# Antibody substitutions against a putative gamma-glutamylcyclotransferase

The target is a putative gamma-glutamylcyclotransferase from Eubacteriales: MIKIFVYGTLMRGGCYHKQFLAGHKFLGKGVISDYALYDLGSYPGIVPEEGEQVKGEVYGIDWRTMHKIDDLEDKGSLYSRKRVKVMLEDGKFTRAYIYVWNGPVSPENKVDFDRQPWREKDS

The starting antibody Fv, its heavy chain (HC) and light chain (LC) each numbered sequentially, is: VH: QVQLQESGPGLVAPSQSLSITCTVSGFSLSSSEVNWVRQPPGKGLEWLGMIYDERYLYYNSALKSRLSISKDNSKSQVFLKMNSLHTDDTARYYCARTDKLRLDYWGQGTTLTVSS VL: DIVLTQSPASLSASVGETVTITCRASGNIKNMVAWYQQKQGKSPQLLVYSAHKLADGVPSRFSGSGSGTQYSLKINSLQPEDFGSYYCQHFGSLPLTFGGGTKLEIK

Backbone model:
């Protein structure tokens, strides 16, 4: 079982959740440290930033699903896949894969922790 | 089908202002990023700027003092305005949709000639 | 700003030949590279994104490769419809910049 931490369009209610994560085990809500969340318009991204935190969801998946998500996230270009420590709501820690944004961000588009999780905008 | 179409004045005198409109169809402008790119005759491509909304608006730093990009989602239109035109601004002007910072659909472009 | 240096500036080749166009970046752009084809009198069209992925409808004779600061577009078995100009573009930082272009002429 592979663990993934998601913070954007793959979360419950997100536009890609049903396609990629429906039927996979939800392991809990969690928080990662030393990453900041940025609104990129139609999707979000996280970048390393000491002292910042990101809210998200942890799922158990298989390698086939990981491959599909790698393609969705354009791994090795737009996003890099990394493994990090996640603090779950019960205070336990787990390790999960995340997708880290490699592109540009603007400071005015940072999503502070109290305004997380990121939400898709209505059209 | 996704379409973008530019329209502009064609010929403008130096020191005046340019206004070009990009009309889009086949996708929701309110949830999309649109770029402006220009190409002087016989030369390469130059990125001018990108808009998603007023918080997600970026300009080429060399031209920022003269550029303004805006959009009207209800009209499916994106606008490029450029002040203080020089003859060096003579180019074909394109609008293009972004797919995660790649320009996947382009308009046919509209030619601007800056001449006295 | 990231500067993209394309080479060659122009290239002549025969139908059936294999050609390679290069794009060198002034800094690491982490495979955030796209390639565009522009036929004379037409708008640019996306060929390759993320250094190596083909856009929909692009023939498999086109391929992209590279990493870090060095990237290439390769066209195998050149066809008459492949002539025109080719541009690389990075999207690793703002502003987005294009290479100077490569004009491909078919003998």
């Amino acid at each position: 079982m592979i663990k993934i931490f998601v913070y954007g369009t793959l979360m419950r209610g997100g536009c890609y959740h049903k396609q990629f994560l429906a039927g996979h085990k939800f392991l809990g809500k969690g928080v990662i440290s030393d990453y900041a969340l940025y609104d990129l318009g139609s999707y979000p991204g996280i970048v390393p930033e000491e002292g910042e935190q990101v809210k998200g969801e942890v799922y158990g998946i298989d390698w086939r699903t990981m491959h599909k998500i790698d393609d969705l996230e354009d791994k090795g270009s737009l996003y890099s896949r990394k493994r990090v420590k996640v603090m779950l709501e019960d205070g336990k820690f787990t390790r999960a894969y995340i997708y880290v944004w490699n592109g540009p961000v603007s400071p005015e588009n940072k999503v502070d922790f109290d305004r997380q999780p990121w939400r898709e905008k209505d059209s | 089908q996704v379409q973008l179409q530019e329209s502009g004045p064609g010929l403008v005198a130096p020191s005046q202002s340019l206004s070009i409109t990009c009309t889009v169809s086949g996708f929701s402008l309110s949830s999309s990023e649109v770029n402006w790119v220009r190409q002087p005759p016989g030369k390469g491509l130059e990125w001018l700027g990108m808009i998603y909304d007023e918080r997600y608006l970026y300009y080429n730093s060399a031209l920022k003092s003269r550029l303004s990009i805006s959009k009207d989602n209800s009209k499916s239109q994106v606008f490029l305005k450029m002040n203080s035109l020089h003859t060096d601004d003579t180019a074909r002007y394109y609008c293009a949709r972004t797919d995660k910072l790649r320009l996947d659909y382009w308009g046919q472009g509209t030619t601007l000639t800056v001449s006295s | 700003d990231i500067v993209l240096t394309q080479s060659p500036a122009s290239l002549s080749a025969s139908v059936g030949e294999t050609v390679t166009i290069t794009c060198r970046a002034s800094g690491n752009i982490k495979n955030m590279v796209a390639w565009y084809q522009q036929k004379q009198g037409k708008s640019p069209q996306l060929l390759v994104y993320s250094a190596h992925k083909l856009a929909d409808g692009v023939p498999s004779r086109f391929s992209g490769s590279g990493s870090g600061t060095q990237y290439s577009l390769k066209i195998n078995s050149l066809q008459p419809e492949d002539f025109g100009s080719y541009y690389c573009q990075h999207f690793g930082s703002l502003p987005l910049t294009f290479g100077g272009g490569t004009k491909l002429e078919i003998k």

Every structure here is predicted, and every statement about binding is inferred from those predictions, not measured.

Variant 1. For LC M32Y + S93L, the predicted strength of binding shrinks sharply. In the starting design, our first parent sequence, LC M32 in CDR-L1 lies against target S77, L78, N102 and G103, while LC S93 only grazes target P104. The variant cannot be placed reliably on the target. A rigid ring may fit poorly where flexible methionine sits, though either substitution could be responsible.

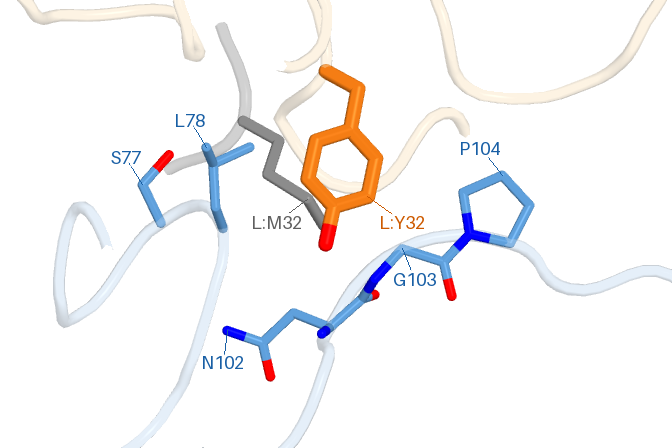
LC M32Y near target S77, L78, N102 and G103, with the old side chain gray, the new one orange and target residues blue. Only one of the repeated predictions is pictured each time, with dashes for its possible hydrogen bonds; only those that persist from model to model count as bonds in the text.

Variant 2. Computed for LC M32Y + F91R: much weaker binding to the target. LC F91 in CDR-L3 shares target L78 with LC M32, so both substitutions disturb one hydrophobic contact, and no dependable complex emerges. Arginine's charge is probably unwelcome beside leucine, but LC M32Y is common to both losses and remains suspect.

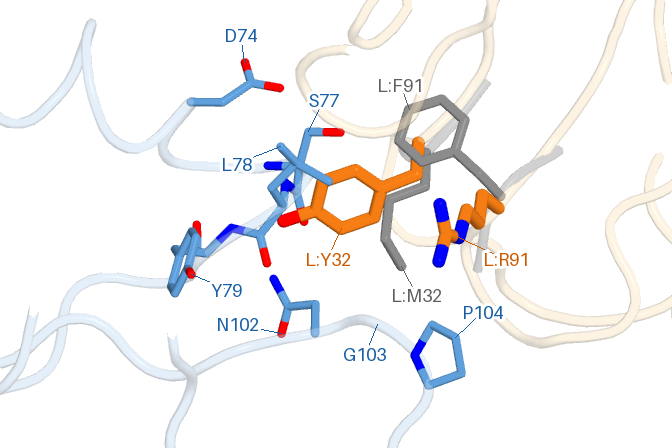
LC M32Y + F91R, laid onto the parent's pose, near target S77, L78, N102 and G103.

Variant 3. After HC Y52S + L101I and LC F91P, the binder is expected to hold the target far more loosely than the parent sequence does. HC Y52 rests on target G41 and K121, HC L101 on target W101 and P104, and LC F91 on target L78. The variant's position is uncertain. Removing two aromatic rings and reshaping a leucine plausibly costs too much packing at once.

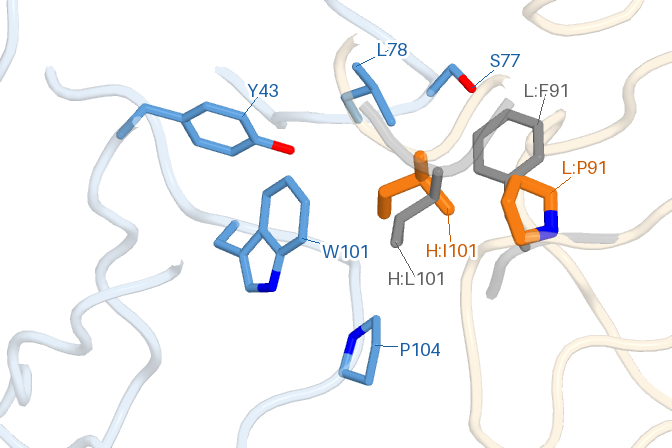
HC L101I and LC F91P near target Y43, L78, W101 and P104.

Variant 4. For HC S30N + Y56F, predicted binding grows stronger. HC S30 hardly reaches target S123, whereas asparagine hydrogen-bonds to the backbone of target D122. In CDR-H2, HC Y56 touches only target L40, but phenylalanine also meets D39, G41 and N109, perhaps settling closer without the hydroxyl. HC E33 gains a hydrogen bond to target S42, and HC R55 a salt bridge to target D39. Either substitution may contribute, and both enter the parent sequence.

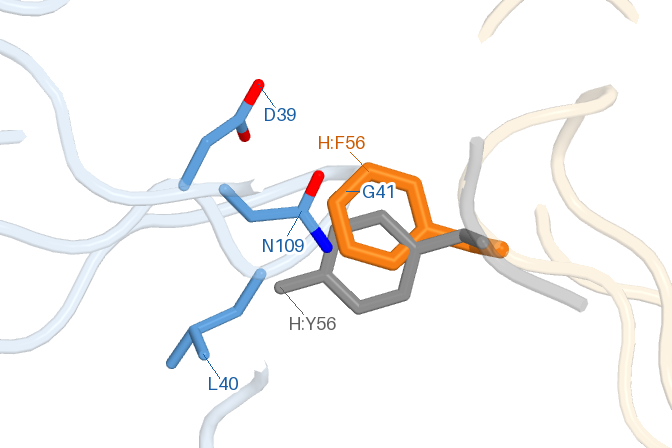
HC Y56F beside target D39, L40, G41 and N109.

Variant 5. Computed for HC K100R and LC G92Y + L94Y: essentially unaltered binding. In CDR-H3, arginine keeps lysine's packing on target Y43 and L78, its hydrogen bond to the L72 backbone and its salt bridge to E73, and adds a hydrogen bond to T9. LC Y92 settles onto target P104, but LC Y94 has no stable contact and LC F91 leaves target L78. Gains and losses seem to cancel, and the parent sequence stays.

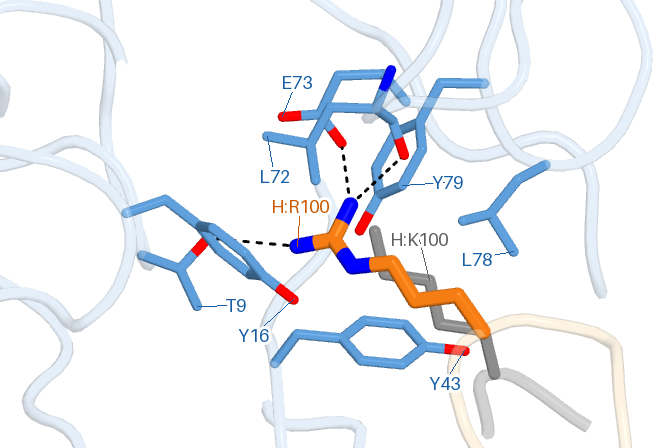
HC K100R among target T9, Y43, L72, E73 and L78.

Variant 6. After HC Y52R + K100R, the modelled binder holds on about as tightly as the parent sequence. HC R52 still lies against target G41 and S42, and hydrogen-bonds to S42 instead of the G41 backbone, but loses tyrosine's contact with target K121. The salt bridges from HC D53 to target K121 and from HC position 100 to target E73 also go. New hydrogen bonds from HC S31, HC Y58 and LC S50 may compensate. Neither substitution is kept.

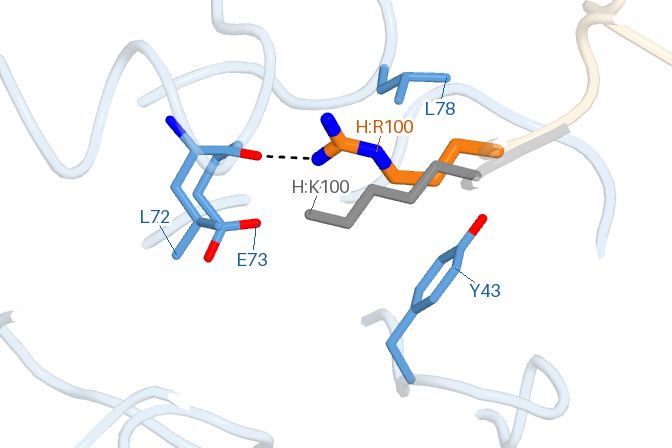
HC K100R near target Y43, L72, E73 and L78.

Variant 7. For HC E33H and LC N31Y, predicted binding falls steeply. HC E33 hydrogen-bonds to both side chain and backbone of target S42, which histidine only brushes. LC Y31 keeps asparagine's contacts with target S77 but loses the hydrogen bond to the G76 backbone. Each chain thus gives up a polar anchor on a target loop, which probably explains the drop.

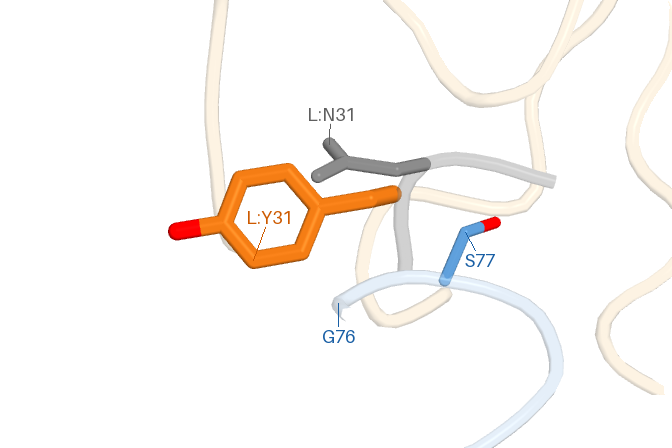
LC N31Y beside target G76 and S77.

Variant 8. Computed for HC S28E + K100R and LC G92Y: far weaker binding. The variant has no reliable placement. The latter two substitutions were tolerated together in variant 5, so suspicion falls on HC S28E. Serine there sits against target S123, and a longer, negative side chain could be repelled by neighbouring target D122.

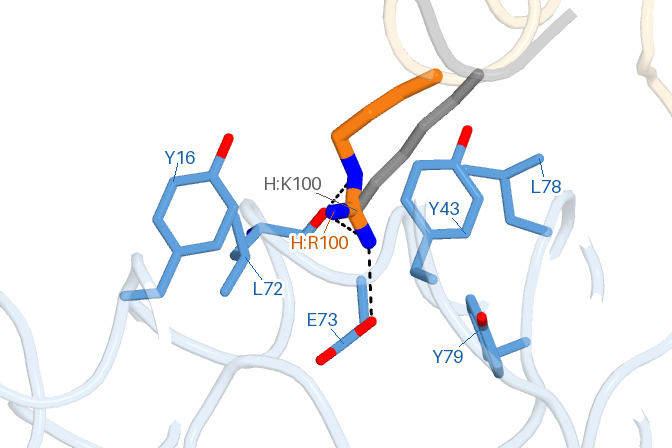
HC K100R near target Y43, L72, E73 and L78.

Variant 9. After LC G92Y alone, the predicted hold on the target matches that of the parent sequence. Glycine grazes target P104, and tyrosine merely skims N102, G103 and P104, while LC M32 loses target G103. The ring apparently finds room but little to grip, and is not adopted here.

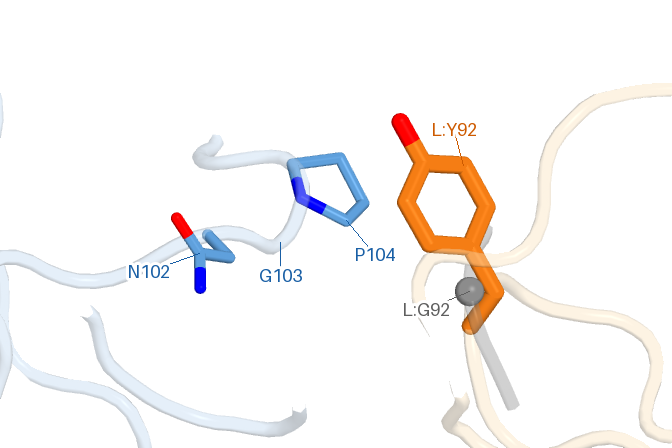
LC G92Y near target N102, G103 and P104.

Variant 10. For HC T98S + D104V and LC G92Y, the computed strength of binding grows. Neither HC position has a lasting target contact before or after, and LC Y92 again only skims the target. LC S50 gains a hydrogen bond to target S77 and LC K53 packs against target D74, while HC E33 and K100 lose hydrogen bonds to target S42 and L72. These contacts do not clearly explain the gain. Since LC G92Y alone was neutral, the HC pair may act indirectly, by shaping CDR-H3. All three join the parent sequence.

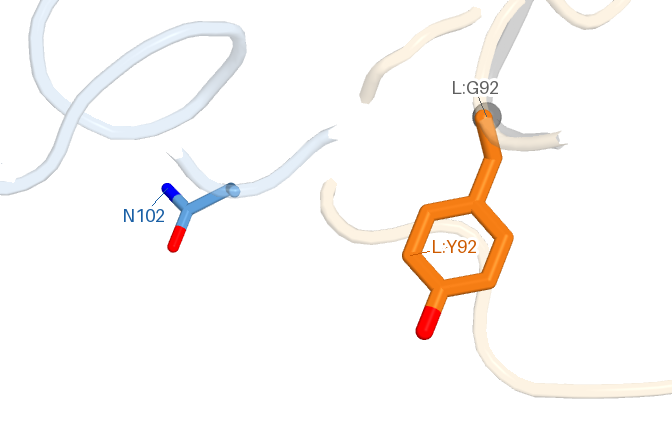
LC G92Y near target N102.

Variant 11. Computed for HC K100M and LC N31L: much weaker binding, with no trustworthy complex. Methionine could imitate HC K100's packing on target Y43 and L78, but lacks its positive charge near target E73. Leucine cannot replace the hydrogen bond from the LC N31 side chain to the target G76 backbone. Either loss of polarity may be responsible.

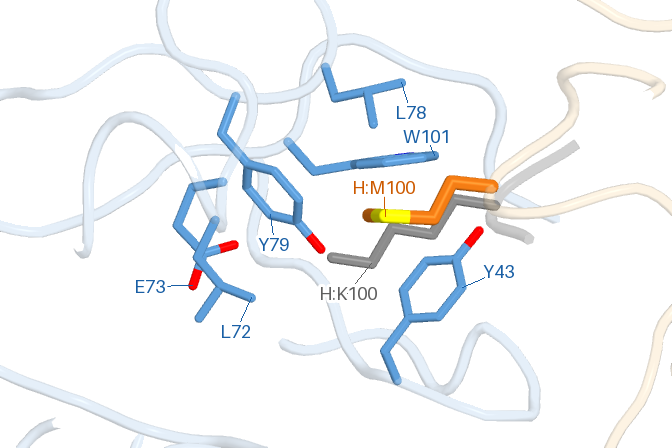
HC K100M near target Y43, L72, E73 and L78.

Variant 12. After HC Y52L and LC N31F, the binder is predicted to hold on more loosely than the parent sequence. Tyrosine spans target G41, S42 and K121, but leucine reaches only G41. LC F31 keeps target S77 yet loses the G76 hydrogen bond, as tyrosine did, and LC S50 and K53 stop packing against target D74. Every replacement of LC N31 so far accompanies a loss, suggesting that its amide matters, though none was made alone.

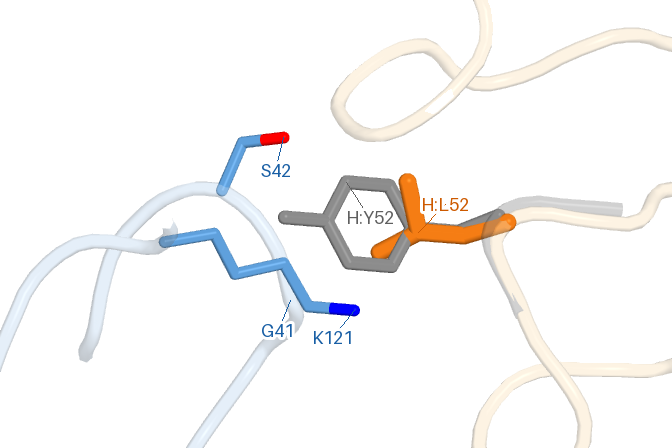
HC Y52L near target G41, S42 and K121.

Variant 13. For HC F56H, predicted binding strengthens. Histidine preserves phenylalanine's packing on target D39, L40, G41 and N109, and adds hydrogen bonds to N109 and the backbones of D39 and G41. Nearby, HC R55 trades its salt bridge with target D39 for hydrogen bonds to E108 and N109, and HC Y58 also bonds to N109. HC N30 and Y52 lose contacts with target D122 and K121. This single substitution earns the credit and enters the parent sequence. The site seems to suit a compact ring with its polar atoms in the ring itself.

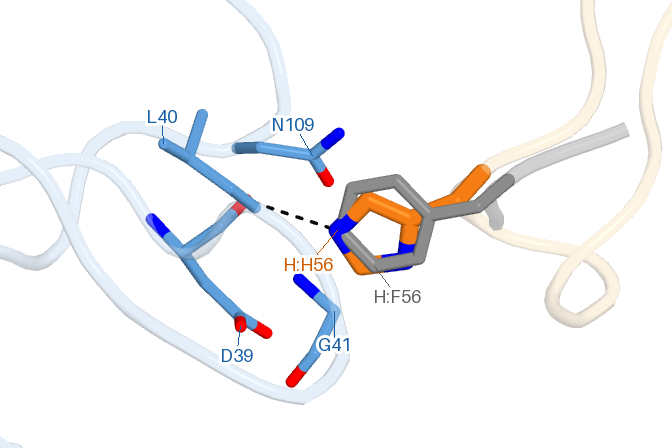
HC F56H among target D39, L40, G41 and N109.

Variant 14. Computed for HC K100R alone: no real change in binding. Arginine retains the packing on target Y43 and L78 and adds a hydrogen bond to the L72 backbone. Either long, positive side chain appears to serve, and an extra hydrogen bond need not bring a gain. Lysine stays.

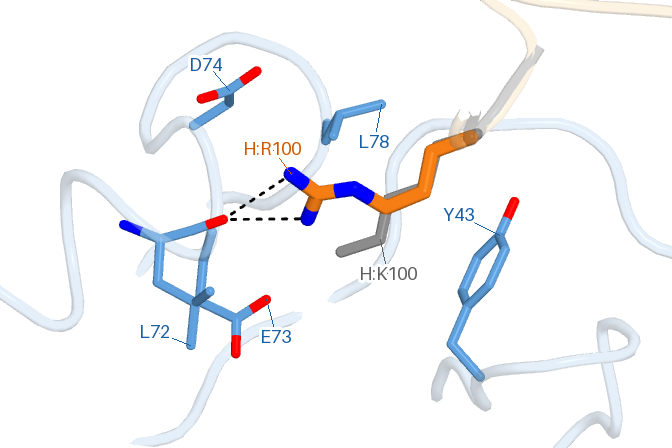
HC K100R beside target Y43, L72 and L78.

Variant 15. After HC N30M + S31N, the expected grip is about that of the parent sequence. HC N30 by now only grazes target D122, and methionine leans on S123 instead. HC N31 brushes target S42, as serine did, and also K121. These CDR-H1 contacts seem too peripheral to matter much, and neither substitution is kept.

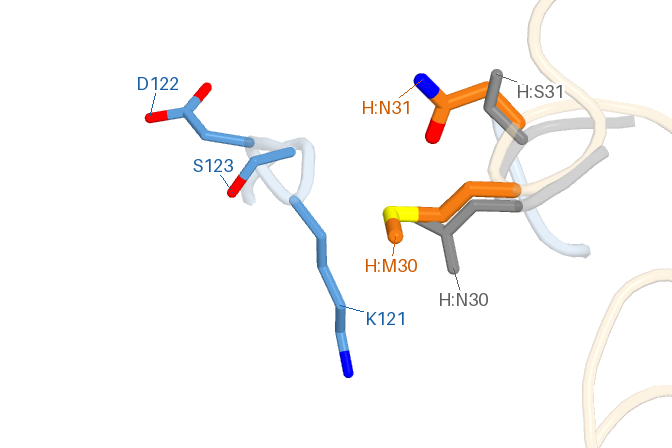
HC N30M + S31N near target K121, D122 and S123.

Variant 16. For LC Y92Q + L94Y, the modelled strength of binding grows. Where LC Y92 only skimmed the target loop, glutamine hydrogen-bonds to the backbone of target N102. LC Y94 takes over leucine's packing on target P104, and HC Y52 regains target K121. An amide suits exposed backbone and an aromatic ring suits proline, so both may help. They pass into the parent sequence together.

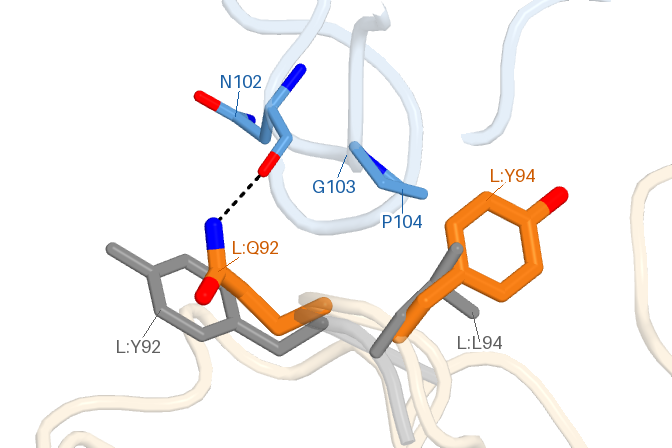
LC Y92Q + L94Y beside target N102, G103 and P104.

Variant 17. Computed for LC S50A: about the same binding. In CDR-L2, alanine gives up serine's hydrogen bonds to target D74 and S77 but still rests against D74. HC K100 gains a salt bridge to target E73 and LC Y49 meets target D74, perhaps making up the difference. The hydroxyl looks dispensable, but the parent sequence is retained.

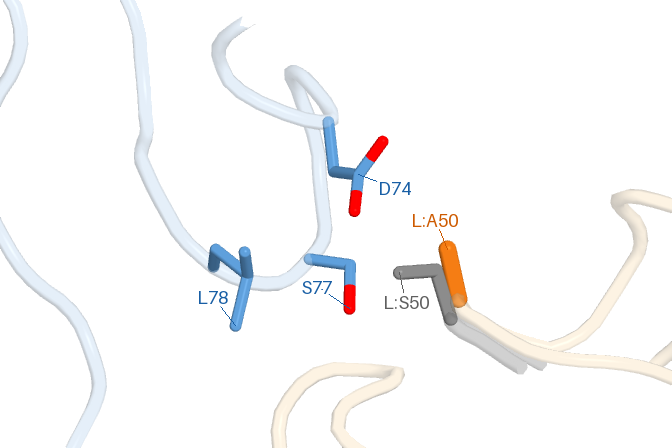
LC S50A near target D74, S77 and L78.

The best design overall is variant 16, which carries HC S30N + Y56H + T98S + D104V and LC G92Q + L94Y relative to the start. Its interface is modelled with confidence, and it is predicted to bind far better than the starting design: VH: QVQLQESGPGLVAPSQSLSITCTVSGFSLNSSEVNWVRQPPGKGLEWLGMIYDERHLYYNSALKSRLSISKDNSKSQVFLKMNSLHTDDTARYYCARSDKLRLVYWGQGTTLTVSS VL: DIVLTQSPASLSASVGETVTITCRASGNIKNMVAWYQQKQGKSPQLLVYSAHKLADGVPSRFSGSGSGTQYSLKINSLQPEDFGSYYCQHFQSYPLTFGGGTKLEIK

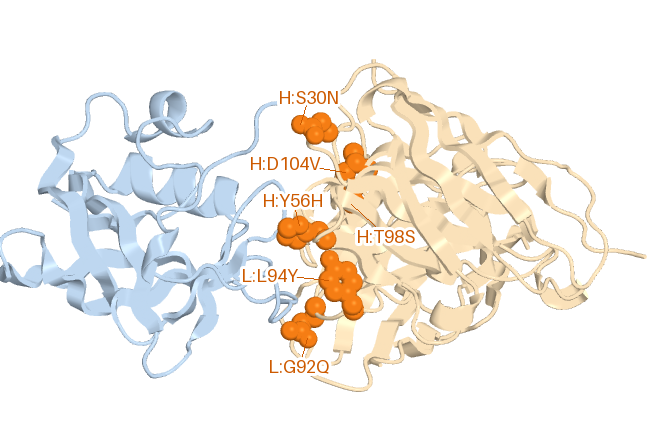
The final complex, with the target pale blue, the binder pale orange and side chains that differ from the start as orange spheres.

The predictions favor a binder that combines hydrophobic packing with hydrogen bonds to the target's loop backbones. The clearest preference is histidine at HC 56, facing target D39 to G41 and N109, supported by HC R55 and Y58. HC 52 suits a large side chain that can reach target G41 and S42, with HC D53 pairing with target K121. Amides suit LC 31 and 92, where they meet the backbones of target G76 and N102.

Around target L78, W101 and P104, the predictions favor keeping LC M32, LC F91 and HC L101, with tyrosine or leucine at LC 94. HC 100 takes lysine or arginine against target Y43 and L78, while positive HC R102 and LC K53 pair with target D74, the latter also with D71.

The changes to avoid are a ring at LC 32, arginine or proline at LC 91, aromatic or hydrophobic replacements of LC N31, smaller residues at HC 52, glutamate at HC 28, histidine at HC 33 and methionine at HC 100. Each was tried only alongside other substitutions, so these warnings are less certain than the predicted benefit of HC H56.